Student: The target is the peptide-methionine (S)-S-oxide reductase MsrA from Mycoplasmoidaceae: MGMIVIGGGCFWGVQHLIRDISGVYHTTVGYANANENRPITYSQVCSGTTGAVEVVEVFYNKKILPLERLLNIVFQHVDPTTLNQQGNDKGSQYRSGVYFTDINDLPKITQFLKNLQHQYNQPIVTEVEHLRNYFLAEEYHQNYLIKNPNGYCHIKF

The starting nanobody, numbered sequentially, is: QVQLVESGGGLVQAGDSLRLSCAASGLTYSIRLMGWFRQAPGREREFVASIVNDRGPKYGTDSVKGRFAISRDNAKNTMYLQMNSLKPEDTAVYYCAAYAILAGGDSLTYWGQGTQVTVSS

Predicted structure:
């Protein structure tokens, strides 16, 4: 079983993208790598003071869905060159990033982004960090686009 | 650092119910996800169900829809799988799994030894 945490703009759209990929067991949405290791709310994150990223926590089958394939699917829909924004969503919480807990994933992630750079004239600014903390977002946010099919989504399906 | 012990397996007849338990011990605060997997002879290990904290269950296949229910008692560090309307095709070794993030930031998947479930027609 593998786990990876991915930021790519509003986590409603990113979760909707990932949740039904073959080989994904479970997803949650939350806030990652906040400056302080204590529970935070959506409104605190939106204030821009927490340093946290809106992310999707992904549990997946490494044999069926290699990390590089998962990242490829995500980054077909996420612009890795925009600092602290994604589409119309502006703020540090919308920065793209890949946050790992297994150190063996780091070289796979960095090689993936190195290869992805060939598709872009501007530098890739996607953050690659160890997951320092993760706070589960409020239940309202979980699987939001299943609950609200006409809700906001920055990703075109 | 995390130990998982399954119990509650056995031989039952089609249509019966069975409740599996998975007791977690050791560094249980490090656990992010618990889940159930099963493996029939000559087949690959199959995802059955998972739960994050005591909320948000996820089920793997159409074959388990509405028949199985996963739950977790955080006070007892125990996960359960309630299996109703059992069918011969549910026959497998059932494994408890836990995904944990350790103090150094490394992650590991822990597995139980498995419990046999046999459903006769």
């Amino acid at each position: 079983m593998g786990m990876i945490v991915i930021g790519g703009g509003c986590f409603w759209g990113v979760q909707h993208l990932i949740r039904d990929i073959s080989g994904v067991y479970h997803t949650t949405v939350g806030y990652a790598n906040a400056n302080e290791n204590r529970p935070i709310t959506y409104s605190q994150v939106c204030s821009g003071t927490t340093g946290a990223v809106e992310v999707v926590e992904v549990f997946y089958n490494k044999k069926i869905l290699p990390l590089e394939r998962l990242l490829n699917i995500v980054f077909q829909h996420v612009d890795p060159t925009t600092l602290n924004q994604q589409g119309n969503d502006k703020g540090s919480q919308y920065r793209s990033g890949v946050y790992f807990t297994d150190i063996n994933d780091l070289p796979k992630i960095t090689q993936f982004l190195k290869n992805l750079q060939h598709q872009y004239n501007q530098p890739i600014v996607t953050e690659v960090e160890h997951l320092r903390n993760y706070f589960l977002a409020e239940e309202y946010h979980q699987n939001y686009l299943i609950k609200n099919p006409n809700g906001y989504c920055h990703i075109k399906f | 650092q995390v130990q998982l012990v399954e119990s509650g397996g056995g031989l039952v007849q089609a249509g019966d119910s069975l409740r599996l338990s998975c007791a977690a011990s050791g560094l249980t605060y490090s656990i992010r996800l618990m889940g159930w997997f099963r493996q029939a002879p000559g087949r690959e290990r199959e995802f059955v169900a998972s739960i994050v904290n005591d909320r948000g269950p996820k089920y793997g296949t159409d074959s388990v829809k509405g028949r199985f229910a996963i739950s977790r008692d955080n006070a007892k560090n125990t996960m359960y799988l309630q299996m109703n309307s059992l069918k011969p095709e549910d026959t497998a070794v059932y494994y408890c799994a836990a995904y944990a993030i350790l103090a150094g930031g490394d992650s590991l998947t822990y597995w139980g030894q498995g419990t046999q479930v046999t459903v006769s027609s």

Where does it sit?

Tutor: Against target strands bearing Met3, Tyr25, His26, Thr28, Glu57 and Phe59, and loops bearing Met1 and Thr101. All structures and effects here are computed, not measured. Each trial changes the nanobody's best design so far, the incumbent.

Student: The first trial puts valine in place of CDR1's Leu33, which packs on target Met1, His26 and Phe59, and asparagine in place of CDR3's Asp106, which grazes target Thr101. Better or worse?

Tutor: Worse; predicted binding drops, and no reliable pose emerges. Valine may underfill that greasy patch, but either change could be responsible.

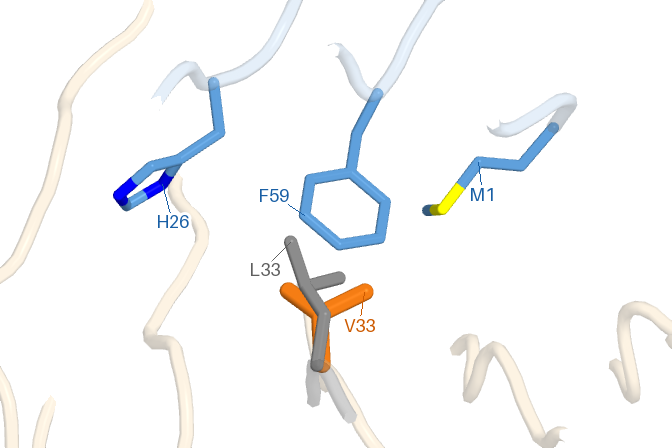
Valine in place of Leu33 beside Met1, His26 and Phe59, with the old side chain gray, the new orange and target residues blue. Throughout, dashed lines are the polar contacts of just the one model drawn; some don't hold up in repeat predictions, and the text doesn't count them.

Student: CDR3's Ser107 hydrogen-bonds to and packs against target Thr101. Does glutamine there gain binding?

Tutor: No, it is predicted to lose binding. The placement becomes uncertain; perhaps glutamine is too long for this close contact.

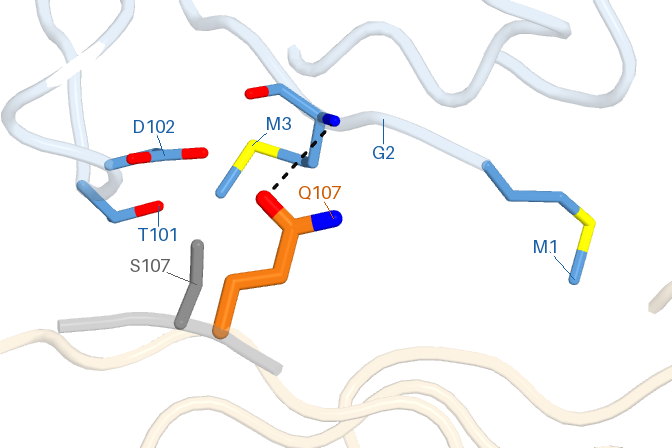
Glutamine in place of Ser107, near target Met3, Thr101 and Asp102.

Student: CDR2's Lys58 hydrogen-bonds to target Tyr25's backbone and packs on His26. What is the impact of threonine there, with alanine in place of the lightly touching Asp106?

Tutor: Predicted strength is essentially unaffected, so the incumbent stays. Thr58 only brushes target His26, and Ala106 makes no lasting contact. Binder Ser50 picks up a bond to Tyr25's backbone, possibly compensating.

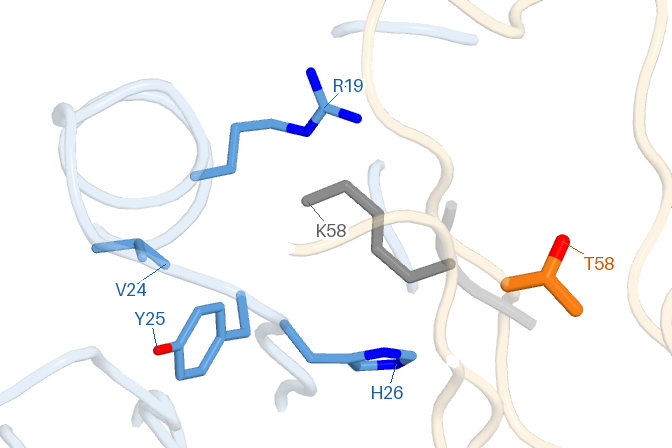
Threonine in place of Lys58, near target Tyr25 and His26.

Student: CDR2's Ile51 and CDR3's Ala97 just skim target His26 and Met1, respectively. Would asparagine in place of Ile51 and serine in place of Ala97 tighten or loosen the grip?

Tutor: Loosen it, the prediction says, leaving no dependable pose. Such slight contacts explain little; polar replacements might disturb the nanobody's own packing.

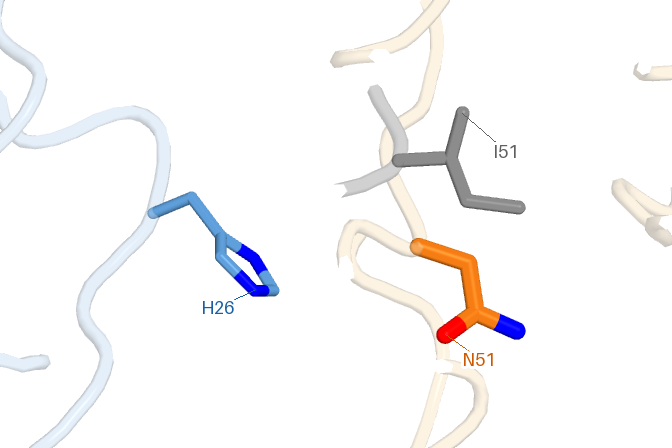
Asparagine in place of Ile51, near target His26.

Student: How does binding shift with tyrosine in place of Ser107, target Thr101's partner?

Tutor: Downward, as modelled, with no trustworthy placement. Like glutamine, the ring probably needs more room than there is.

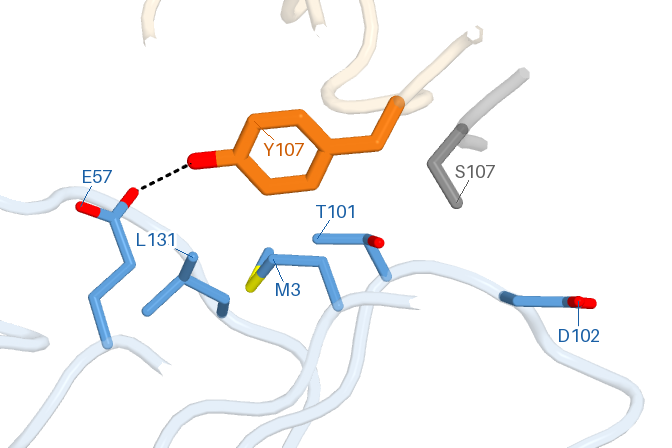
Tyrosine in place of Ser107, near target Met3, Thr101 and Asp102.

Student: Is phenylalanine in place of Leu33, against target Met1, His26 and Phe59, better or worse?

Tutor: Far better in predicted binding, and it becomes the incumbent. Phe33 keeps those contacts and adds target Tyr25, while binder Val52 reaches Phe59, and Asn53 and Arg55 reach Leu136. A broad ring likely fills this aromatic-rich patch more completely.

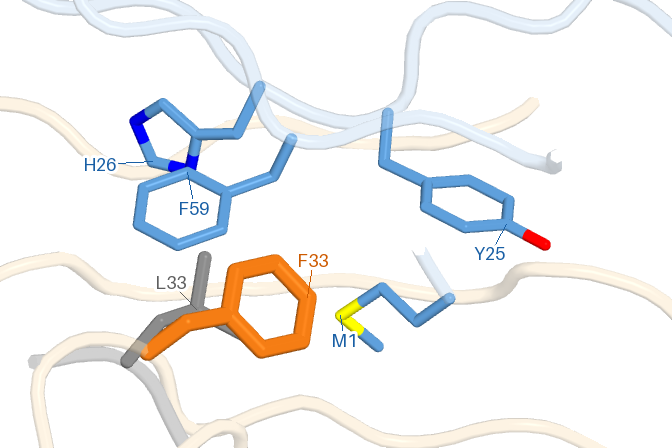
Phenylalanine in place of Leu33, beside target Met1, Tyr25, His26 and Phe59.

Student: Next comes proline in place of CDR2's Gly56, which grazes target His26, and leucine in place of CDR3's Tyr99, which packs on target Met1, Gly2, Met3 and Phe59 and hydrogen-bonds to Thr101. Is that a gain?

Tutor: Yes, a large predicted gain, and both carry forward. Pro56 still only grazes His26. Leu99 keeps both methionines and Phe59, while binder Asp106 now bonds to target His130 and Ser107 pairs backbones with Thr101. Leucine may let CDR3 settle closer, and proline may stiffen CDR2, but their shares are inseparable.

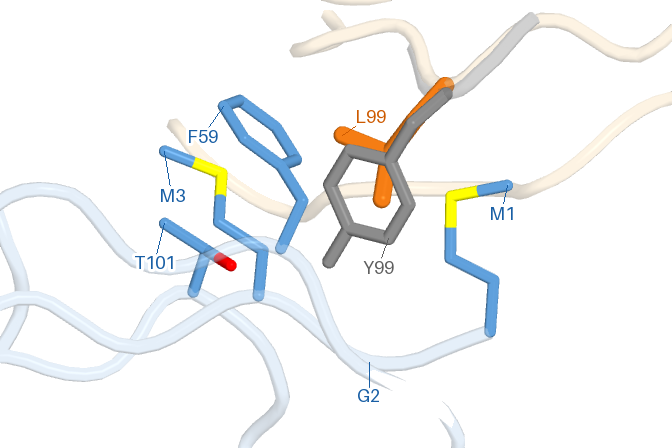
Leucine in place of Tyr99, near target Met1, Met3, Phe59 and Thr101.

Student: What is the impact of asparagine in place of Lys58, on target Tyr25 and His26, with isoleucine in place of CDR3's Thr109, which packs on target Met1?

Tutor: Predicted strength decreases, so neither is kept. Both new residues preserve the old contacts, which leaves the drop unexplained.

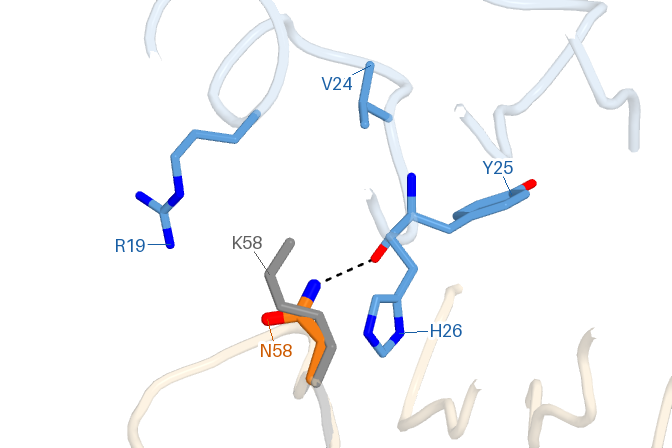
Asparagine in place of Lys58, near target Tyr25 and His26.

Student: CDR2's Arg55 forms a salt bridge with target Glu139 and packs on Leu136 and Gln142. Would alanine tighten or loosen the grip?

Tutor: Tighten it, by prediction, making this the incumbent. Ala55 packs on target Thr28 and Leu136, binder Asn53 regains Leu136, and Pro56's backbone bonds to His26. A small side chain may let the loop approach closely enough to outweigh the lost salt bridge.

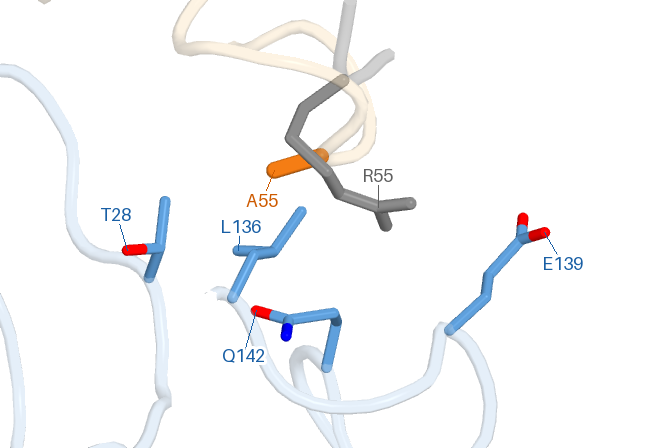
Alanine in place of Arg55, near target Thr28, Leu136, Glu139 and Gln142.

Student: CDR2's Val52 packs on target His26, Thr28 and Phe59, and Ala55 on Thr28 and Leu136. How does binding shift with leucine in place of Val52 and isoleucine in place of Ala55?

Tutor: Predicted binding shifts downward. Ile55 adds target Gln142, but Leu52 loses Thr28 and binder Asn53 leaves Leu136. Together, the larger side chains may crowd the loop.

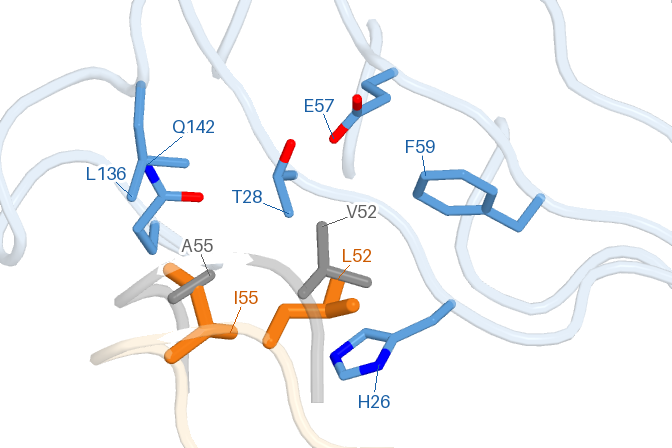
Leucine in place of Val52 and isoleucine in place of Ala55, near target His26, Thr28, Phe59 and Leu136.

Student: Asp106 now hydrogen-bonds to target His130. Is serine there better or worse?

Tutor: Neither; predicted binding is about the same, and aspartate stays. Ser106 gives up His130 and takes over Ser107's backbone pairing with target Thr101. The His130 bond seems replaceable.

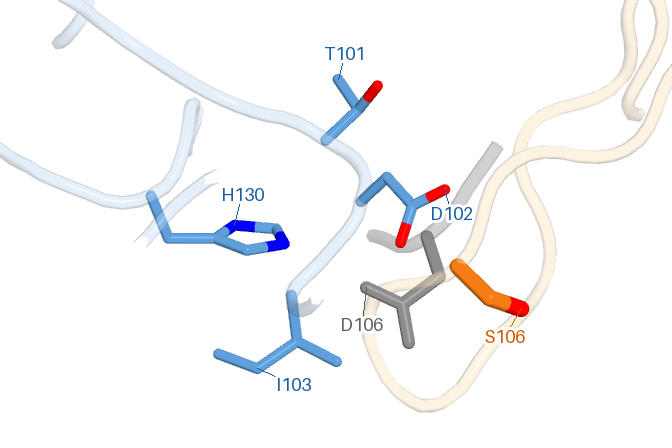
Serine in place of Asp106, near target Thr101 and His130.

Student: Ala55 rests on target Thr28 and Leu136, while Pro56 packs on Gln142 and bonds through its backbone to His26. Do valine in place of Ala55 and threonine in place of Pro56 gain binding?

Tutor: No, they are expected to lose binding. Val55 adds target Gln142 and Thr56 bonds to Glu139, yet binder Asn53 again leaves Leu136, and Arg32 leaves Met3. Extra bulk or lost loop stiffness could explain it.

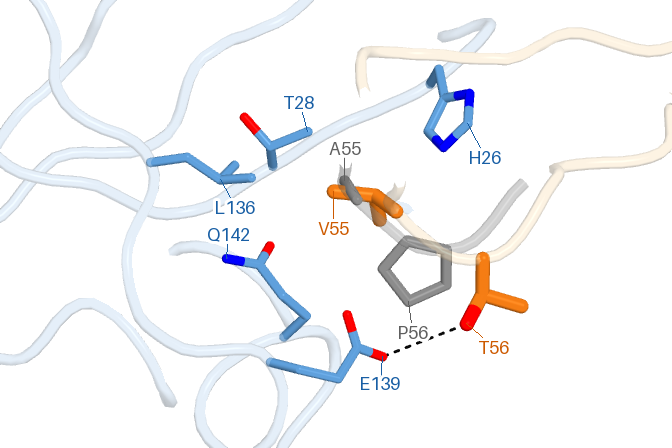
Valine in place of Ala55 and threonine in place of Pro56, near target His26, Leu136, Glu139 and Gln142.

Student: CDR2's Ser50 hydrogen-bonds to target His26, and Leu99 packs on Met1, Met3 and Phe59. What is the impact of methionine in place of Ser50 and alanine in place of Leu99?

Tutor: Predicted strength decreases sharply, with no credible pose. Methionine lacks serine's hydroxyl, and alanine probably leaves a hydrophobic gap; either could be decisive.

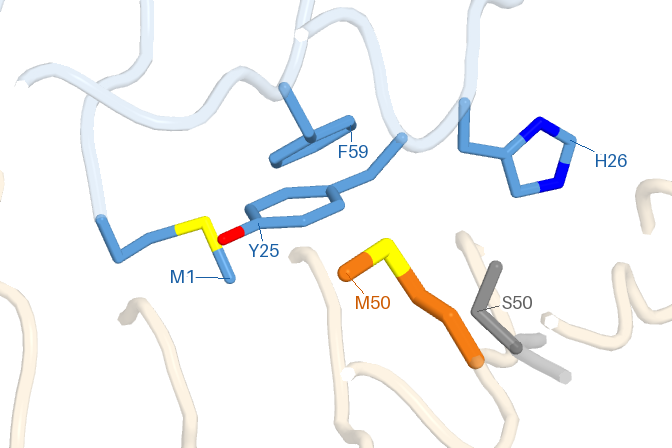
Methionine in place of Ser50, near target Tyr25 and His26.

Student: Ser107 holds target Thr101 through side-chain and backbone hydrogen bonds. Would asparagine tighten or loosen the grip?

Tutor: Neither, the prediction suggests, so serine stays. Asn107 still bonds to Thr101 and also packs on target Asp102. Being compact and polar, it may fit where glutamine and tyrosine do not, though those are tried on the starting design.

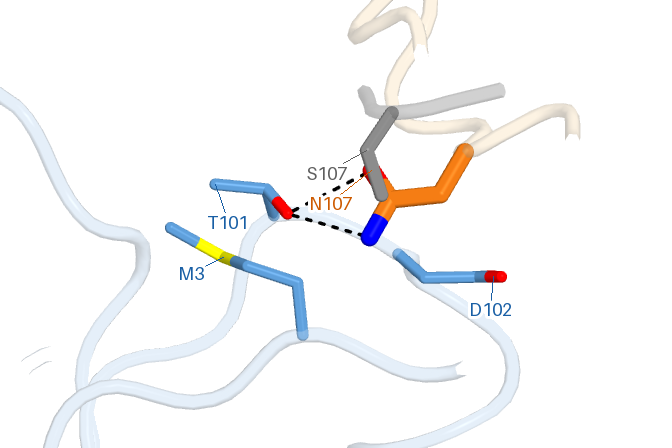
Asparagine in place of Ser107, near target Thr101 and Asp102.

Student: Phe33 now packs on target Met1 and Phe59. How does binding shift with isoleucine there?

Tutor: Downward, in the prediction. Ile33 touches target His26 and Phe59 but loses Met1, and binder Leu99 loses Phe59. As with leucine, a smaller aliphatic side chain seems to fill the patch less well.

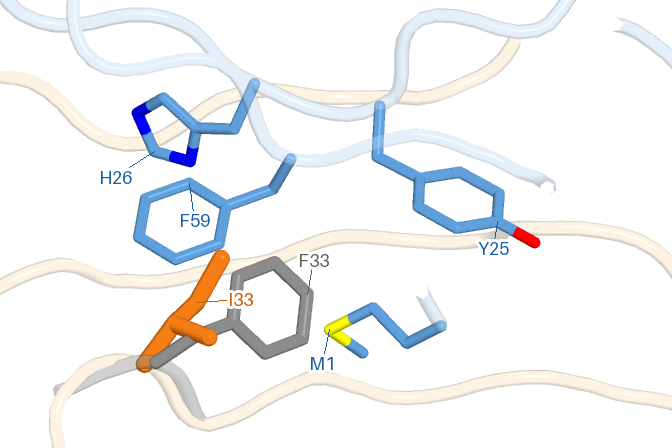
Isoleucine in place of Phe33, near target Met1, His26 and Phe59.

Student: Which design is best overall?

Tutor: The one carrying Phe33, Ala55, Pro56 and Leu99, which has a confidently modelled interface and is predicted to bind far better than the start: QVQLVESGGGLVQAGDSLRLSCAASGLTYSIRFMGWFRQAPGREREFVASIVNDAPPKYGTDSVKGRFAISRDNAKNTMYLQMNSLKPEDTAVYYCAALAILAGGDSLTYWGQGTQVTVSS

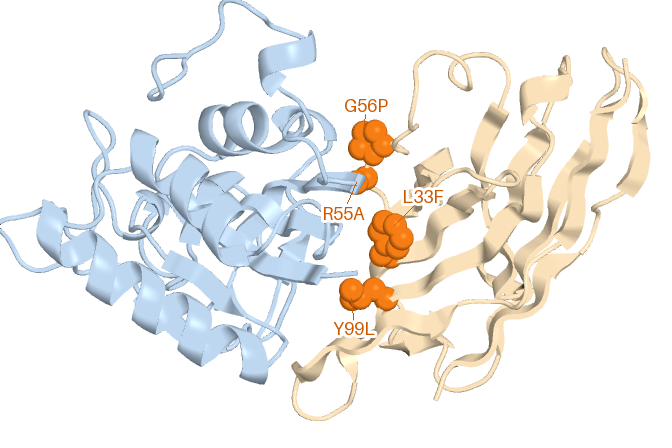
The final complex, target pale blue and binder pale orange, with changed side chains as orange spheres.

Student: So what does this target want from a binder?

Tutor: The predictions favor hydrophobic cover over target Met1, Met3 and Phe59: an aromatic ring at binder position 33, and leucine at 99, judged only alongside Pro56. Binder Phe37 and Phe47 cover target Tyr25, and Arg32 forms a salt bridge with Glu57, though none of these is varied.

Along target His26, Thr28 and Leu136, they favor a compact CDR2, with Ser50 donating or accepting a hydrogen bond, Val52 and Ala55 packing closely, and Pro56 offering its backbone. Target Thr101 suits a small polar residue at binder 107, while 106 is more forgiving.

They disfavor long or bulky side chains at 107, aliphatic replacements for Phe33 and, more tentatively, bulk at 52 and 55 or polar residues at 51 and 97. Even a salt bridge, as at 55, can be worth less than a snug fit.